Our target is a DUF5405 domain-containing protein from Brockvirinae, or possibly a single domain of it. The site we are looking at spreads over a helix, some strands and the nearby loops.

Here is the target: MLNMKVLDYRITSDADNVTVKRVVRNDKGEITYDKKGNENVALVGYQTNLTKALHMIQRHWVLGGNGKEITTIREYQEAIEEITEIAKRELDLDEAFK

And here is the starting binder, an antibody Fv: VH: QVQLQESGPGLVKPSETLSLTCTVSGFSINYDPRHWVRQAPGKGLEWLGVILFDGNPRYNTPFTSRLTISVDTSKNQFSLKLSSVTAADTAVYYCARDEDGALDHWGQGTLVTVSS VL: EIVLTQSPDFQSVTPKEKVTITCRASQSVGSLLHWYQQKPDQSPKLLIKHASTLQSGIPSRFSGSGSGTDFTLTINSLEAEDAATYYCQQSYSTSLTFGQGTKLEIK

This is the structural model for those sequences.
Amino acid sequence: MLNMKVLDYRITSDADNVTVKRVVRNDKGEITYDKKGNENVALVGYQTNLTKALHMIQRHWVLGGNGKEITTIREYQEAIEEITEIAKRELDLDEAFK
Amino acid sequence: QVQLQESGPGLVKPSETLSLTCTVSGFSINYDPRHWVRQAPGKGLEWLGVILFDGNPRYNTPFTSRLTISVDTSKNQFSLKLSSVTAADTAVYYCARDEDGALDHWGQGTLVTVSS
Amino acid sequence: EIVLTQSPDFQSVTPKEKVTITCRASQSVGSLLHWYQQKPDQSPKLLIKHASTLQSGIPSRFSGSGSGTDFTLTINSLEAEDAATYYCQQSYSTSLTFGQGTKLEIK
Repeated sequence: MLNMKVLDYRITSDADNVTVKRVVRNDKGEITYDKKGNENVALVGYQTNLTKALHMIQRHWVLGGNGKEITTIREYQEAIEEITEIAKRELDLDEAFK
Repeated sequence: QVQLQESGPGLVKPSETLSLTCTVSGFSINYDPRHWVRQAPGKGLEWLGVILFDGNPRYNTPFTSRLTISVDTSKNQFSLKLSSVTAADTAVYYCARDEDGALDHWGQGTLVTVSS
Repeated sequence: EIVLTQSPDFQSVTPKEKVTITCRASQSVGSLLHWYQQKPDQSPKLLIKHASTLQSGIPSRFSGSGSGTDFTLTINSLEAEDAATYYCQQSYSTSLTFGQGTKLEIK
């Protein structure tokens, strides 16, 4: 059973799916929680395995999850490299992004 | 500015397929989830389904056998098809954008009447 | 399926009075509960997201509170323009649901 975190993304699994969600932040940029102390999360999508879930996070983050407007190919490449390195470090998964 | 606009036929015959298109502007169609919601005359809001940033849909359970939601990335549009309609499918149909679970922008709605 | 039950179904209210509408979820939805206003022949308008965050352009007389299963929308001094139907909606589940609605009328 997967239970992993990359930045604001949360990766879980069940028998059928790997689910990607992201934390919900208030207008002050703070993570919101329920009364039991669980993070409030919003669905990003489902994938069949961890490798595809990591690529989903990469795409989602670059499209707007990082809060940056990307206007050049170089900026796009830098954003891809950034999320890839963060994921490798936080998940210790050098091979997952080959 | 974020805008959503529903379009499609306002009259559909029973047993045929209801087909609607939502045209979006002012946001990337490939990022925020996009929803279809309907409201029968004098009734409450009923969620139909969503299409996620990667083009995968999720449907409300009663509609899984009849409903298809799809995206046309080249036209910045997403669509609804509801097959085998009856008078019970007469409603105002809305498309909406999801921001963190809340539907923060809605189209104006389009009435679809199912009648012989 | 997460069922949202609003109370009351209808309320006739004198202007300038305080109005309270409740929404009870069949299971915990955390803070992922949102409130909408719908006037006749109009699309719904988001008032409050995540239980208590007032949306830009919405008058400060509107407020929301609650977490888990019990949520409240409050209109602290009702104005005539607030006559509308109000809906709660949860996004905790991947299948979104709405409450049945609460219609407010002006006396």

Binder residues carry HC or LC, for heavy or light chain, and are numbered sequentially along each chain. All other residues are the target's. Every structure and outcome here is computed, and none is confirmed by experiment.

At the outset, HC Phe53 lies against Val44 on a strand and Met56, Arg59, His60 and Leu63 on the helix. HC Leu52, HC Arg58 and LC Thr94 between them cover Leu43 and Tyr46, while HC Asp100 forms a salt bridge with Arg22. Each trial makes its swaps on the running best.

## Trial 1

Consider HC Asp54→Thr + LC Leu32→Phe + LC His50→Val + LC Thr94→Ala. Relative to the starting design, predicted affinity is lowered, so we keep the original.

Beforehand, LC His50 rests on Val24 and LC Thr94 on Leu43 and Tyr46, while the other two only graze the target. Alanine would cover less of that strand, but the variant cannot be placed reliably, and no single swap can be blamed.

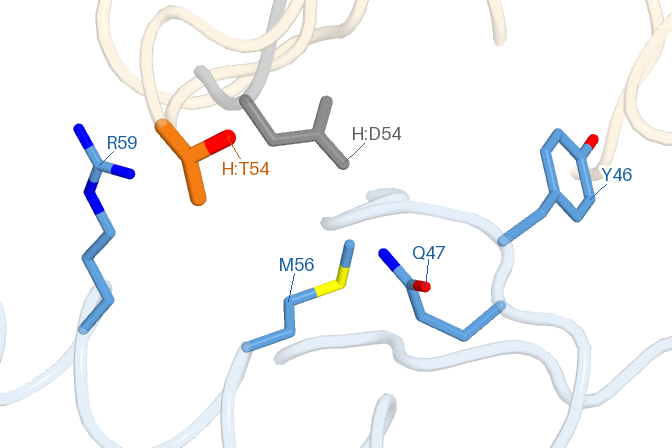
HC Asp54→Thr, with the old side chain gray, the new one orange, and target Tyr46, Gln47, Met56 and Arg59 blue. Each close-up shows one of several predicted models, with close polar atoms joined by dashes; some don't hold up in repeat predictions, and the text doesn't count them.

## Trial 2

Introduced into the binder, LC Gly30→Val + LC His50→Asn gives a weaker predicted affinity, and the start remains the running best.

LC Gly30, in CDR-L1, just brushes Asp34. Valine might crowd that target loop, and asparagine lacks the ring that LC His50 offers Val24. With no dependable pose for the variant, both ideas remain guesses.

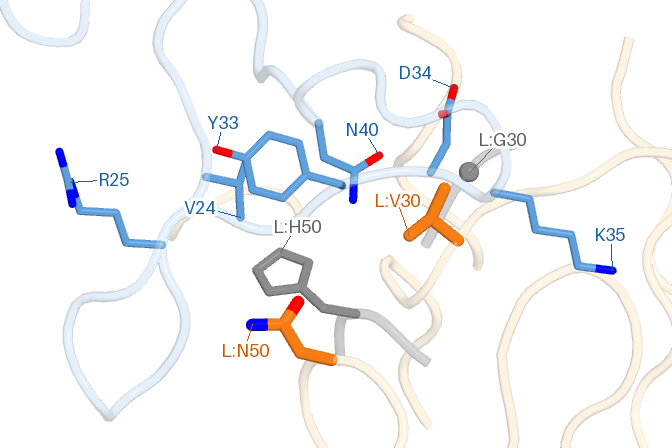
LC Gly30→Val + LC His50→Asn near target Val24, Asp34, Lys35 and Asn40.

## Trial 3

Now HC Tyr31→Leu + HC Asp54→Glu: predicted binding goes up, and both swaps carry forward.

In CDR-H2, HC Asp54 hardly reaches Arg59. Glutamate, one carbon longer, lies against it and forms a salt bridge. In CDR-H1, leucine keeps the tyrosine's contacts with Leu63 and Gly64 but gives up His60 and Gly65. HC Leu52 also picks up Tyr46. The new charge pair is a plausible cause, though the swaps are not tested separately.

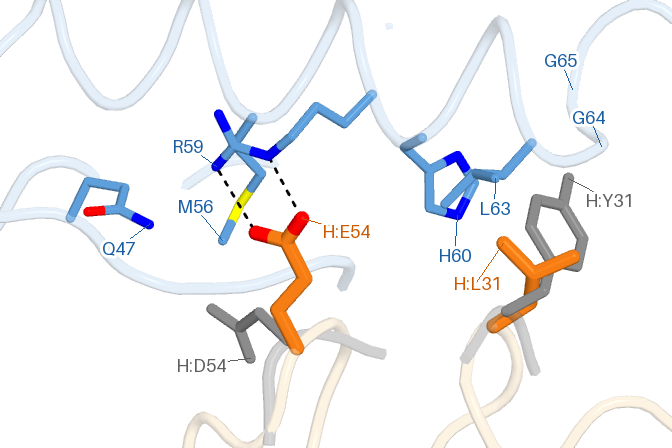
HC Tyr31→Leu + HC Asp54→Glu with target Arg59, His60, Leu63 and Gly64.

## Trial 4

For HC Glu54→Arg + HC Asn56→Asp + HC Arg58→Ser + LC Thr94→Ala, the affinity prediction points sharply down. We discard the set.

The first swap puts a positive charge where an acid pairs with Arg59, which probably causes repulsion. The other three alter residues touching Tyr46, including HC Asn56, which hydrogen-bonds to its backbone. Two patches may be disturbed at once, although the new contacts are too uncertain to read.

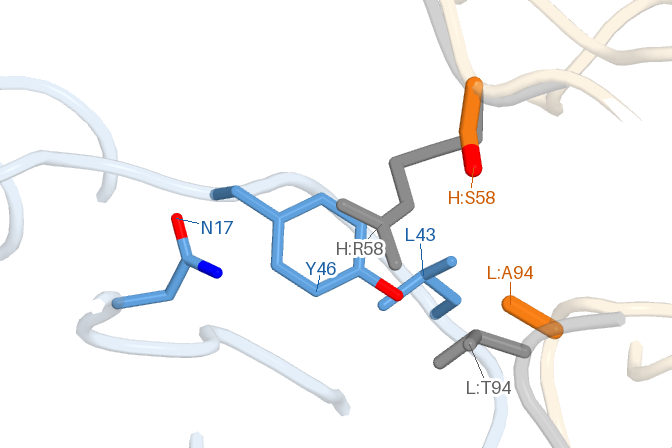
LC Thr94→Ala + HC Arg58→Ser overlaid on the earlier pose, with target Asn17, Leu43 and Tyr46.

## Trial 5

Take HC Glu54→Trp + HC Asn56→Ser. Against the running best, modelled affinity is greatly lowered, and neither swap stays.

Tryptophan is bulky and uncharged, so it cannot keep the salt bridge to Arg59. Serine could in principle still hydrogen-bond to the Tyr46 backbone, but we have no trustworthy structure in which to check.

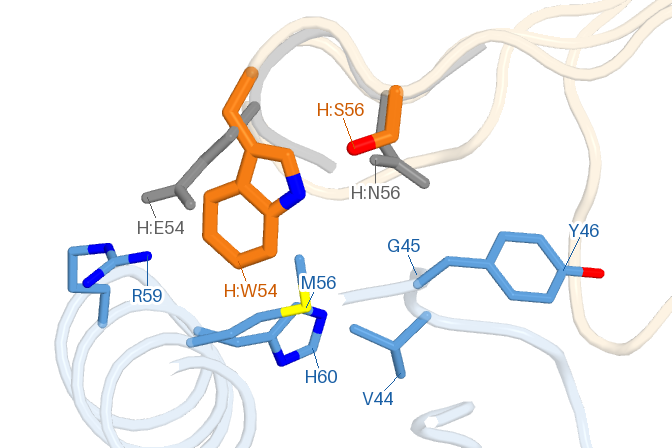
HC Glu54→Trp + HC Asn56→Ser overlaid on the earlier pose, with target Tyr46, Met56 and Arg59.

## Trial 6

Built into the binder, HC Leu31→Phe + HC Glu54→Asp + HC Gly101→Lys + LC Leu32→Phe leaves predicted affinity badly compromised. The running best stands.

The acid facing Arg59 gets shorter, and three residues grow: HC Leu31 beside Leu63 and Gly64, HC Gly101 near Ala42, and LC Leu32 against Asn40. Lost reach and crowding could both contribute, but the prediction settles on no clear arrangement.

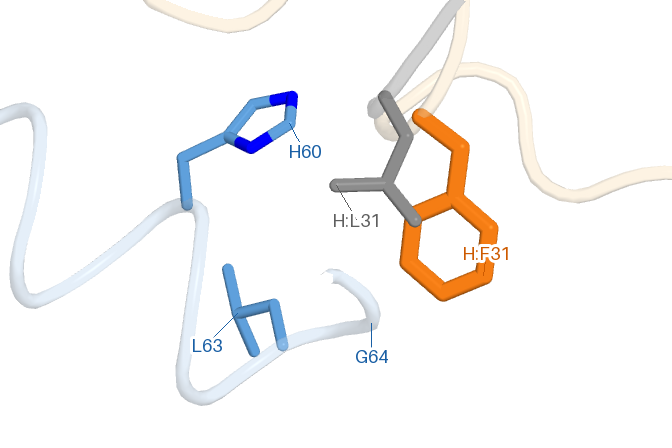
HC Leu31→Phe overlaid on the earlier pose, with target His60, Leu63 and Gly64.

## Trial 7

Next, HC Leu31→Ile + HC Phe53→Leu: predicted binding goes down steeply, and we leave the pair behind.

Both swaps look conservative, but think of what HC Phe53 does. It spans strand and helix, from Val44 to Leu63, and shares a backbone hydrogen bond with Val44. Leucine is hydrophobic too, yet may not fill the space of a broad, flat ring. That is an inference, since the variant has no reliable pose and HC Leu31 changes as well.

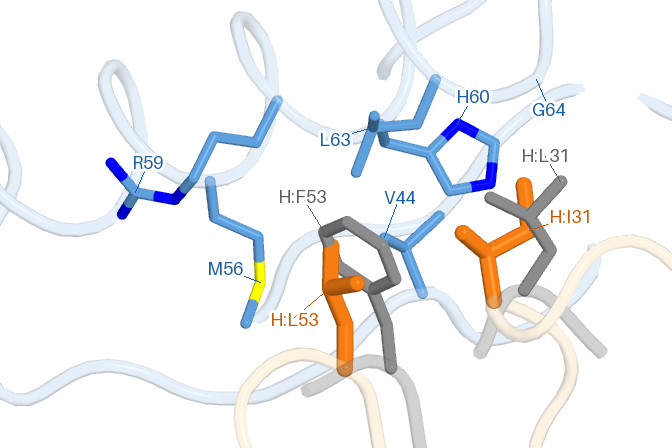
HC Phe53→Leu + HC Leu31→Ile among target Val44, Met56, His60 and Leu63.

## Trial 8

With HC Glu54→Asp + LC Ser91→Trp, computed affinity registers a large drop, so nothing carries forward.

Going back to aspartate probably pulls the charge away from Arg59. LC Ser91, in CDR-L3, has no lasting contact with the target, and there may be no room there for tryptophan. The modelled complex is too uncertain to separate these possibilities.

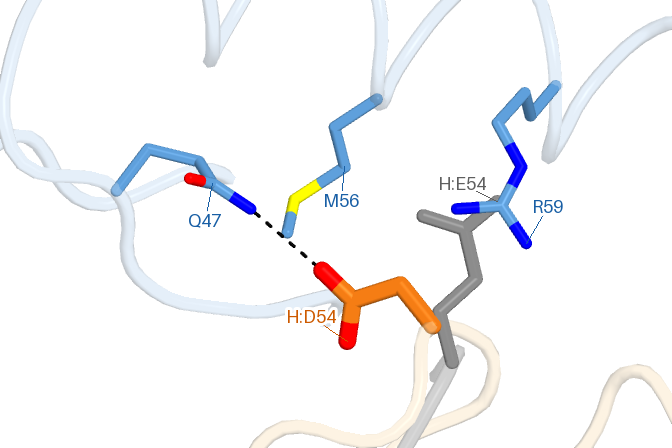
HC Glu54→Asp beside target Gln47, Met56 and Arg59.

## Trial 9

Consider HC Pro57→Thr + LC Ser31→Gly. Predicted affinity is raised, giving us a new running best.

Neither proline nor threonine at HC position 57 touches the target consistently. LC Ser31 leans on Asp34 and hydrogen-bonds to Asn40, whereas glycine merely skims both. So the contacts don't explain the gain. Both swaps allow more backbone freedom, which perhaps lets the loops settle better.

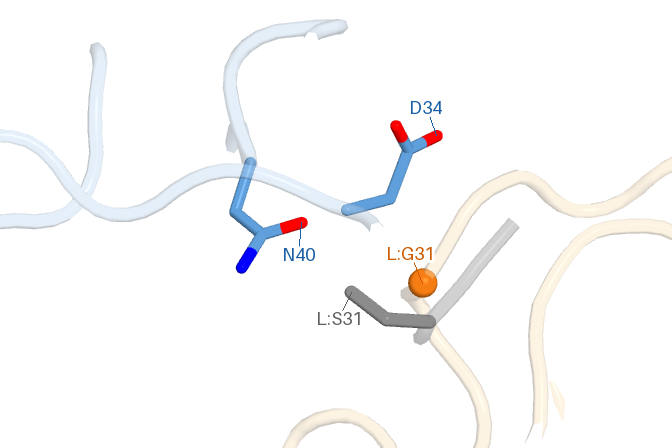
LC Ser31→Gly beside target Asp34 and Asn40.

## Trial 10

Introduced together, HC Leu31→Ile + LC Ser91→Asp give an improved predicted affinity, and we keep both.

In the running best, HC Leu31 touches His60 and Gly64. Isoleucine meets Leu63 instead, a natural hydrophobic partner. LC Asp91 comes just within reach of Val41. We cannot divide the credit, but the same isoleucine appears in trial 7, which strengthens our suspicion of HC Phe53→Leu there.

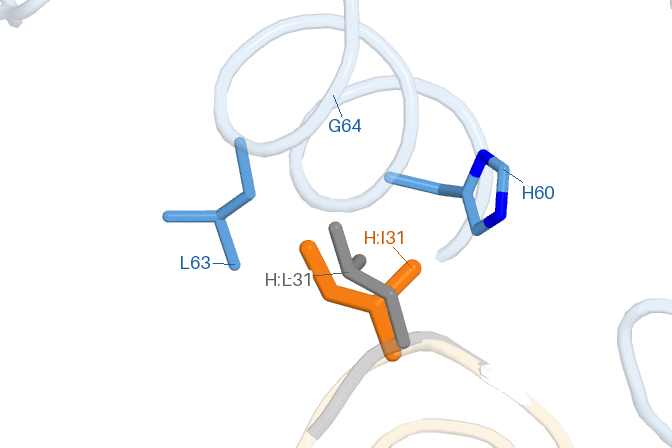
HC Leu31→Ile with target His60, Leu63 and Gly64.

## Trial 11

On to HC Leu52→Ala + HC Arg58→His: predicted binding stays about level, and the running best is unchanged.

Alanine keeps Leu43 but loses Tyr46, while histidine lies on Tyr46 as arginine does. HC Pro33 and HC Val50 now reach Leu43, and HC Phe53 regains its backbone bond to Val44. In exchange, HC Ile31 and HC Phe53 lose Leu63, and LC Ser67 loses Lys35. Gains and losses seem to cancel.

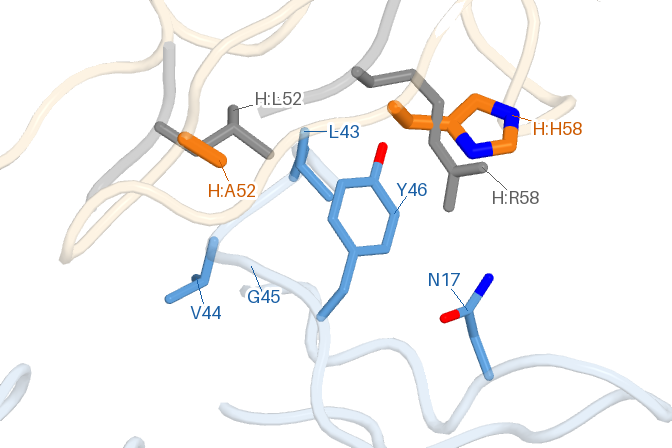
HC Leu52→Ala + HC Arg58→His with target Asn17, Leu43, Val44 and Tyr46.

## Trial 12

For HC Asp98→Glu + LC Thr94→Asn, the affinity prediction points down, and the pair is dropped.

Asparagine preserves the threonine's contact with Tyr46 and even adds a hydrogen bond to it. In CDR-H3, HC Asp98 has no regular target partner, and glutamate only brushes Ala42. Bringing an unpaired charge toward the interface might be costly, but the contacts show no clear cause.

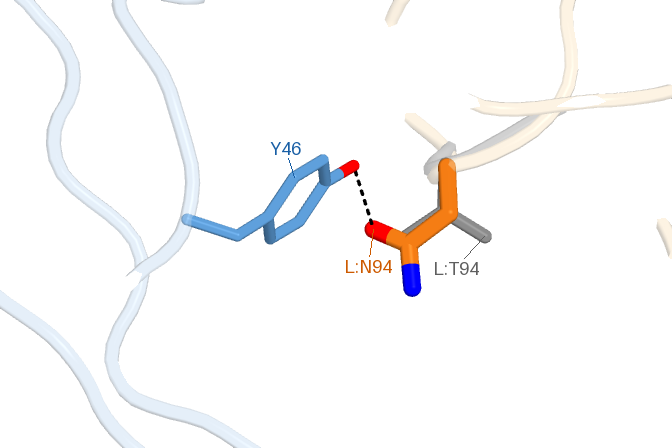
LC Thr94→Asn beside target Tyr46.

## Trial 13

Take HC Leu52→Ala + HC Asn56→Ser + HC Arg58→His + LC Thr94→Asn. Relative to the running best, modelled affinity is raised, and all four carry forward.

HC Ala52 again keeps only Leu43, while HC Pro33 gains Leu43 and HC Val50 gains both Leu43 and Tyr46. HC Ser56 retains the hydrogen bond to the Tyr46 backbone. HC His58 and LC Asn94 stay against Tyr46 and add hydrogen bonds to Asn17 and Thr19, respectively.

Smaller CDR-H2 side chains may let the strand nestle closer. Notice that we have met each swap in a set that brings no improvement, so a swap's value appears to depend on its company.

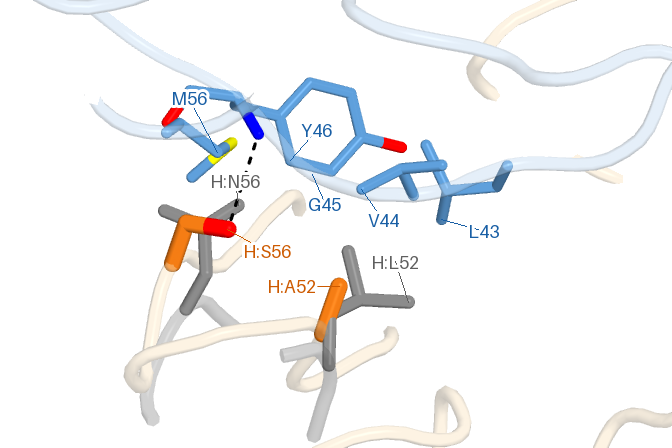
HC Leu52→Ala + HC Asn56→Ser along target Leu43, Val44, Gly45 and Tyr46.

## Trial 14

Placed in the binder, HC Phe53→Asp + LC Gly31→Tyr gives a far weaker predicted affinity. We keep neither.

Aspartate replaces the ring among Val44, Met56 and Leu63 with a small charged group, presumably expensive to bury even with Arg59 nearby. LC Gly31 now hydrogen-bonds through its backbone to Asp34, an approach that tyrosine could obstruct. No convincing pose emerges to test either idea.

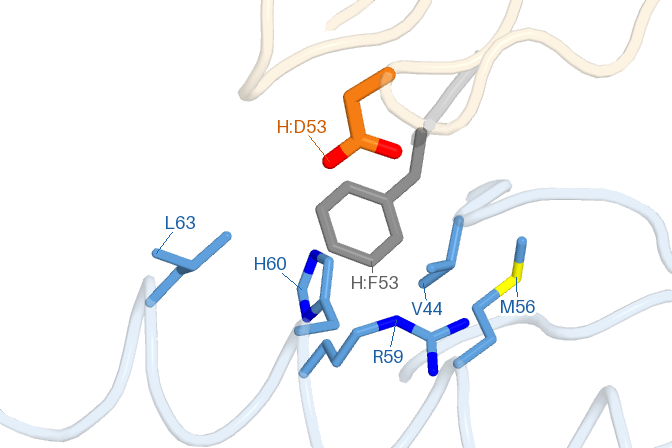
HC Phe53→Asp overlaid on the earlier pose, with target Val44, Met56, Arg59, His60 and Leu63.

## Trial 15

Now HC Pro33→Leu + LC His50→Asn: predicted binding goes down a long way, and the running best holds.

HC Pro33 sits on Leu43 and probably helps shape CDR-H1, while LC His50 touches Val24 and Asn40. Where their replacements lie is unclear. Every set that removes this histidine has fared worse, though it never changes alone.

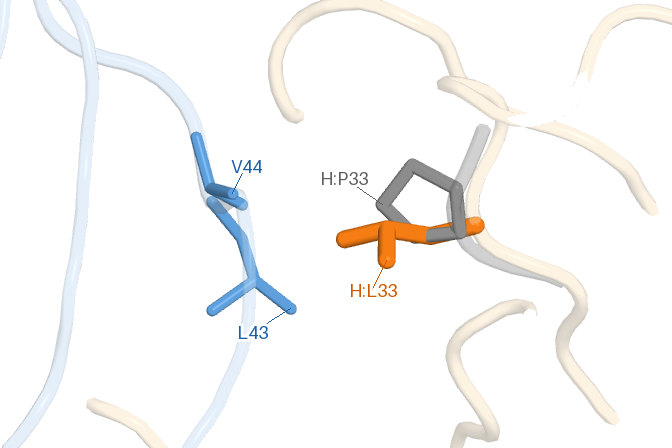
HC Pro33→Leu overlaid on the earlier pose, with target Leu43 and Val44.

## Trial 16

With HC Ser56→Lys + HC Gly101→Thr, computed affinity comes back much lower, and the pair is set aside.

HC Ser56 bonds to the Tyr46 backbone, and HC Gly101 lightly touches Ala42. Asparagine and serine both make that bond at short range, whereas lysine may be too long. Threonine could also cramp CDR-H3. The variant's placement is too doubtful to say more.

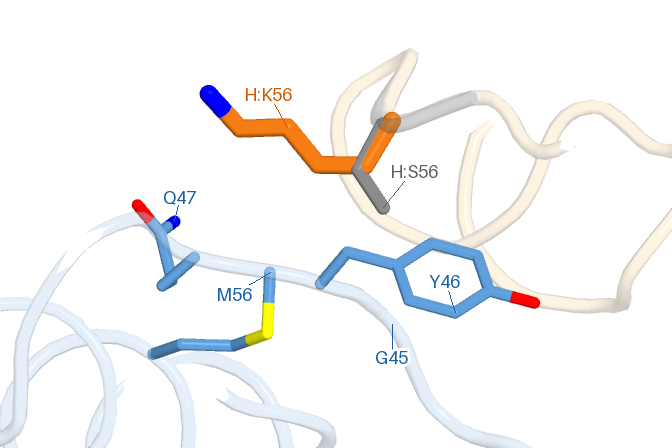
HC Ser56→Lys near target Gly45, Tyr46, Gln47 and Met56.

## Trial 17

Consider HC Glu54→His + HC Asp100→Gln. Predicted affinity is lowered, so we stay with the running best.

Histidine scarcely meets Arg59, and the salt bridge there disappears. Glutamine still rests on Val24 but loses the bridge to Arg22. LC Ser67 also slips off Asp34. Removing the acidic partners of both arginines is the likely cause, though we cannot say which matters more.

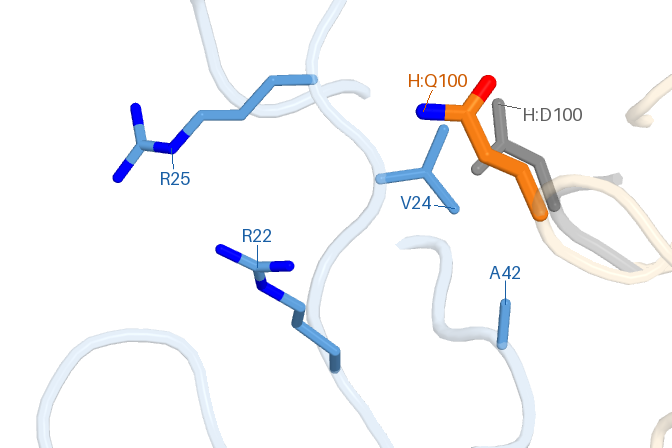
HC Asp100→Gln with target Arg22, Val24, Arg25 and Ala42.

## What this target wants

The overall best is the design from trial 13. Its interface is modelled with confidence, and it is predicted to bind far better than the start. It carries HC Tyr31→Ile + HC Leu52→Ala + HC Asp54→Glu + HC Asn56→Ser + HC Pro57→Thr + HC Arg58→His + LC Ser31→Gly + LC Ser91→Asp + LC Thr94→Asn.

Here is its sequence: VH: QVQLQESGPGLVKPSETLSLTCTVSGFSINIDPRHWVRQAPGKGLEWLGVIAFEGSTHYNTPFTSRLTISVDTSKNQFSLKLSSVTAADTAVYYCARDEDGALDHWGQGTLVTVSS VL: EIVLTQSPDFQSVTPKEKVTITCRASQSVGGLLHWYQQKPDQSPKLLIKHASTLQSGIPSRFSGSGSGTDFTLTINSLEAEDAATYYCQQDYSNSLTFGQGTKLEIK

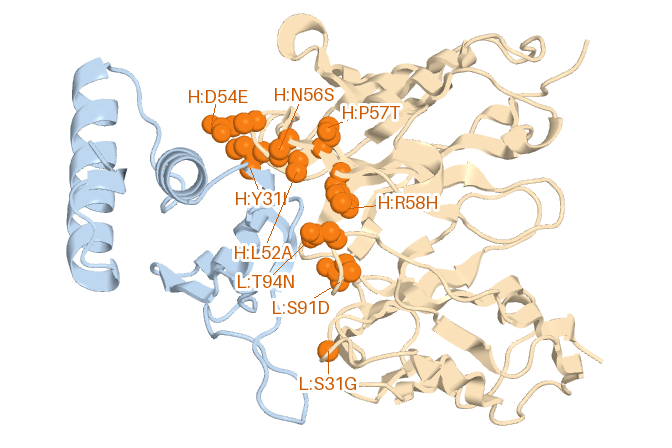
The whole final complex, with the target pale blue, the binder pale orange, and side chains that differ from the start as orange spheres.

The predictions favor an interface centered on CDR-H2, with the aromatic HC Phe53 between strand and helix. They favor acids that reach the target's arginines: HC Glu54 for Arg59 and HC Asp100 for Arg22. Leu43 is best met by the compact, nonpolar HC Pro33, HC Val50 and HC Ala52. Around Tyr46, the preferred combination is HC Ser56, HC His58 and LC Asn94, polar residues that both pack and hydrogen-bond. At the target's loops, the favored design has the small LC Gly31 beside Asp34 and the ring of LC His50 against Val24 and Asn40.

The predictions disfavor sets that remove the HC Phe53 ring, shorten or replace the acid of HC Glu54, or add bulk at HC Ser56, HC Gly101 or LC Gly31. Because every trial changes several residues, treat these as preferences inferred from combinations: keep the aromatic anchor, pair the arginines, and avoid crowding the strand.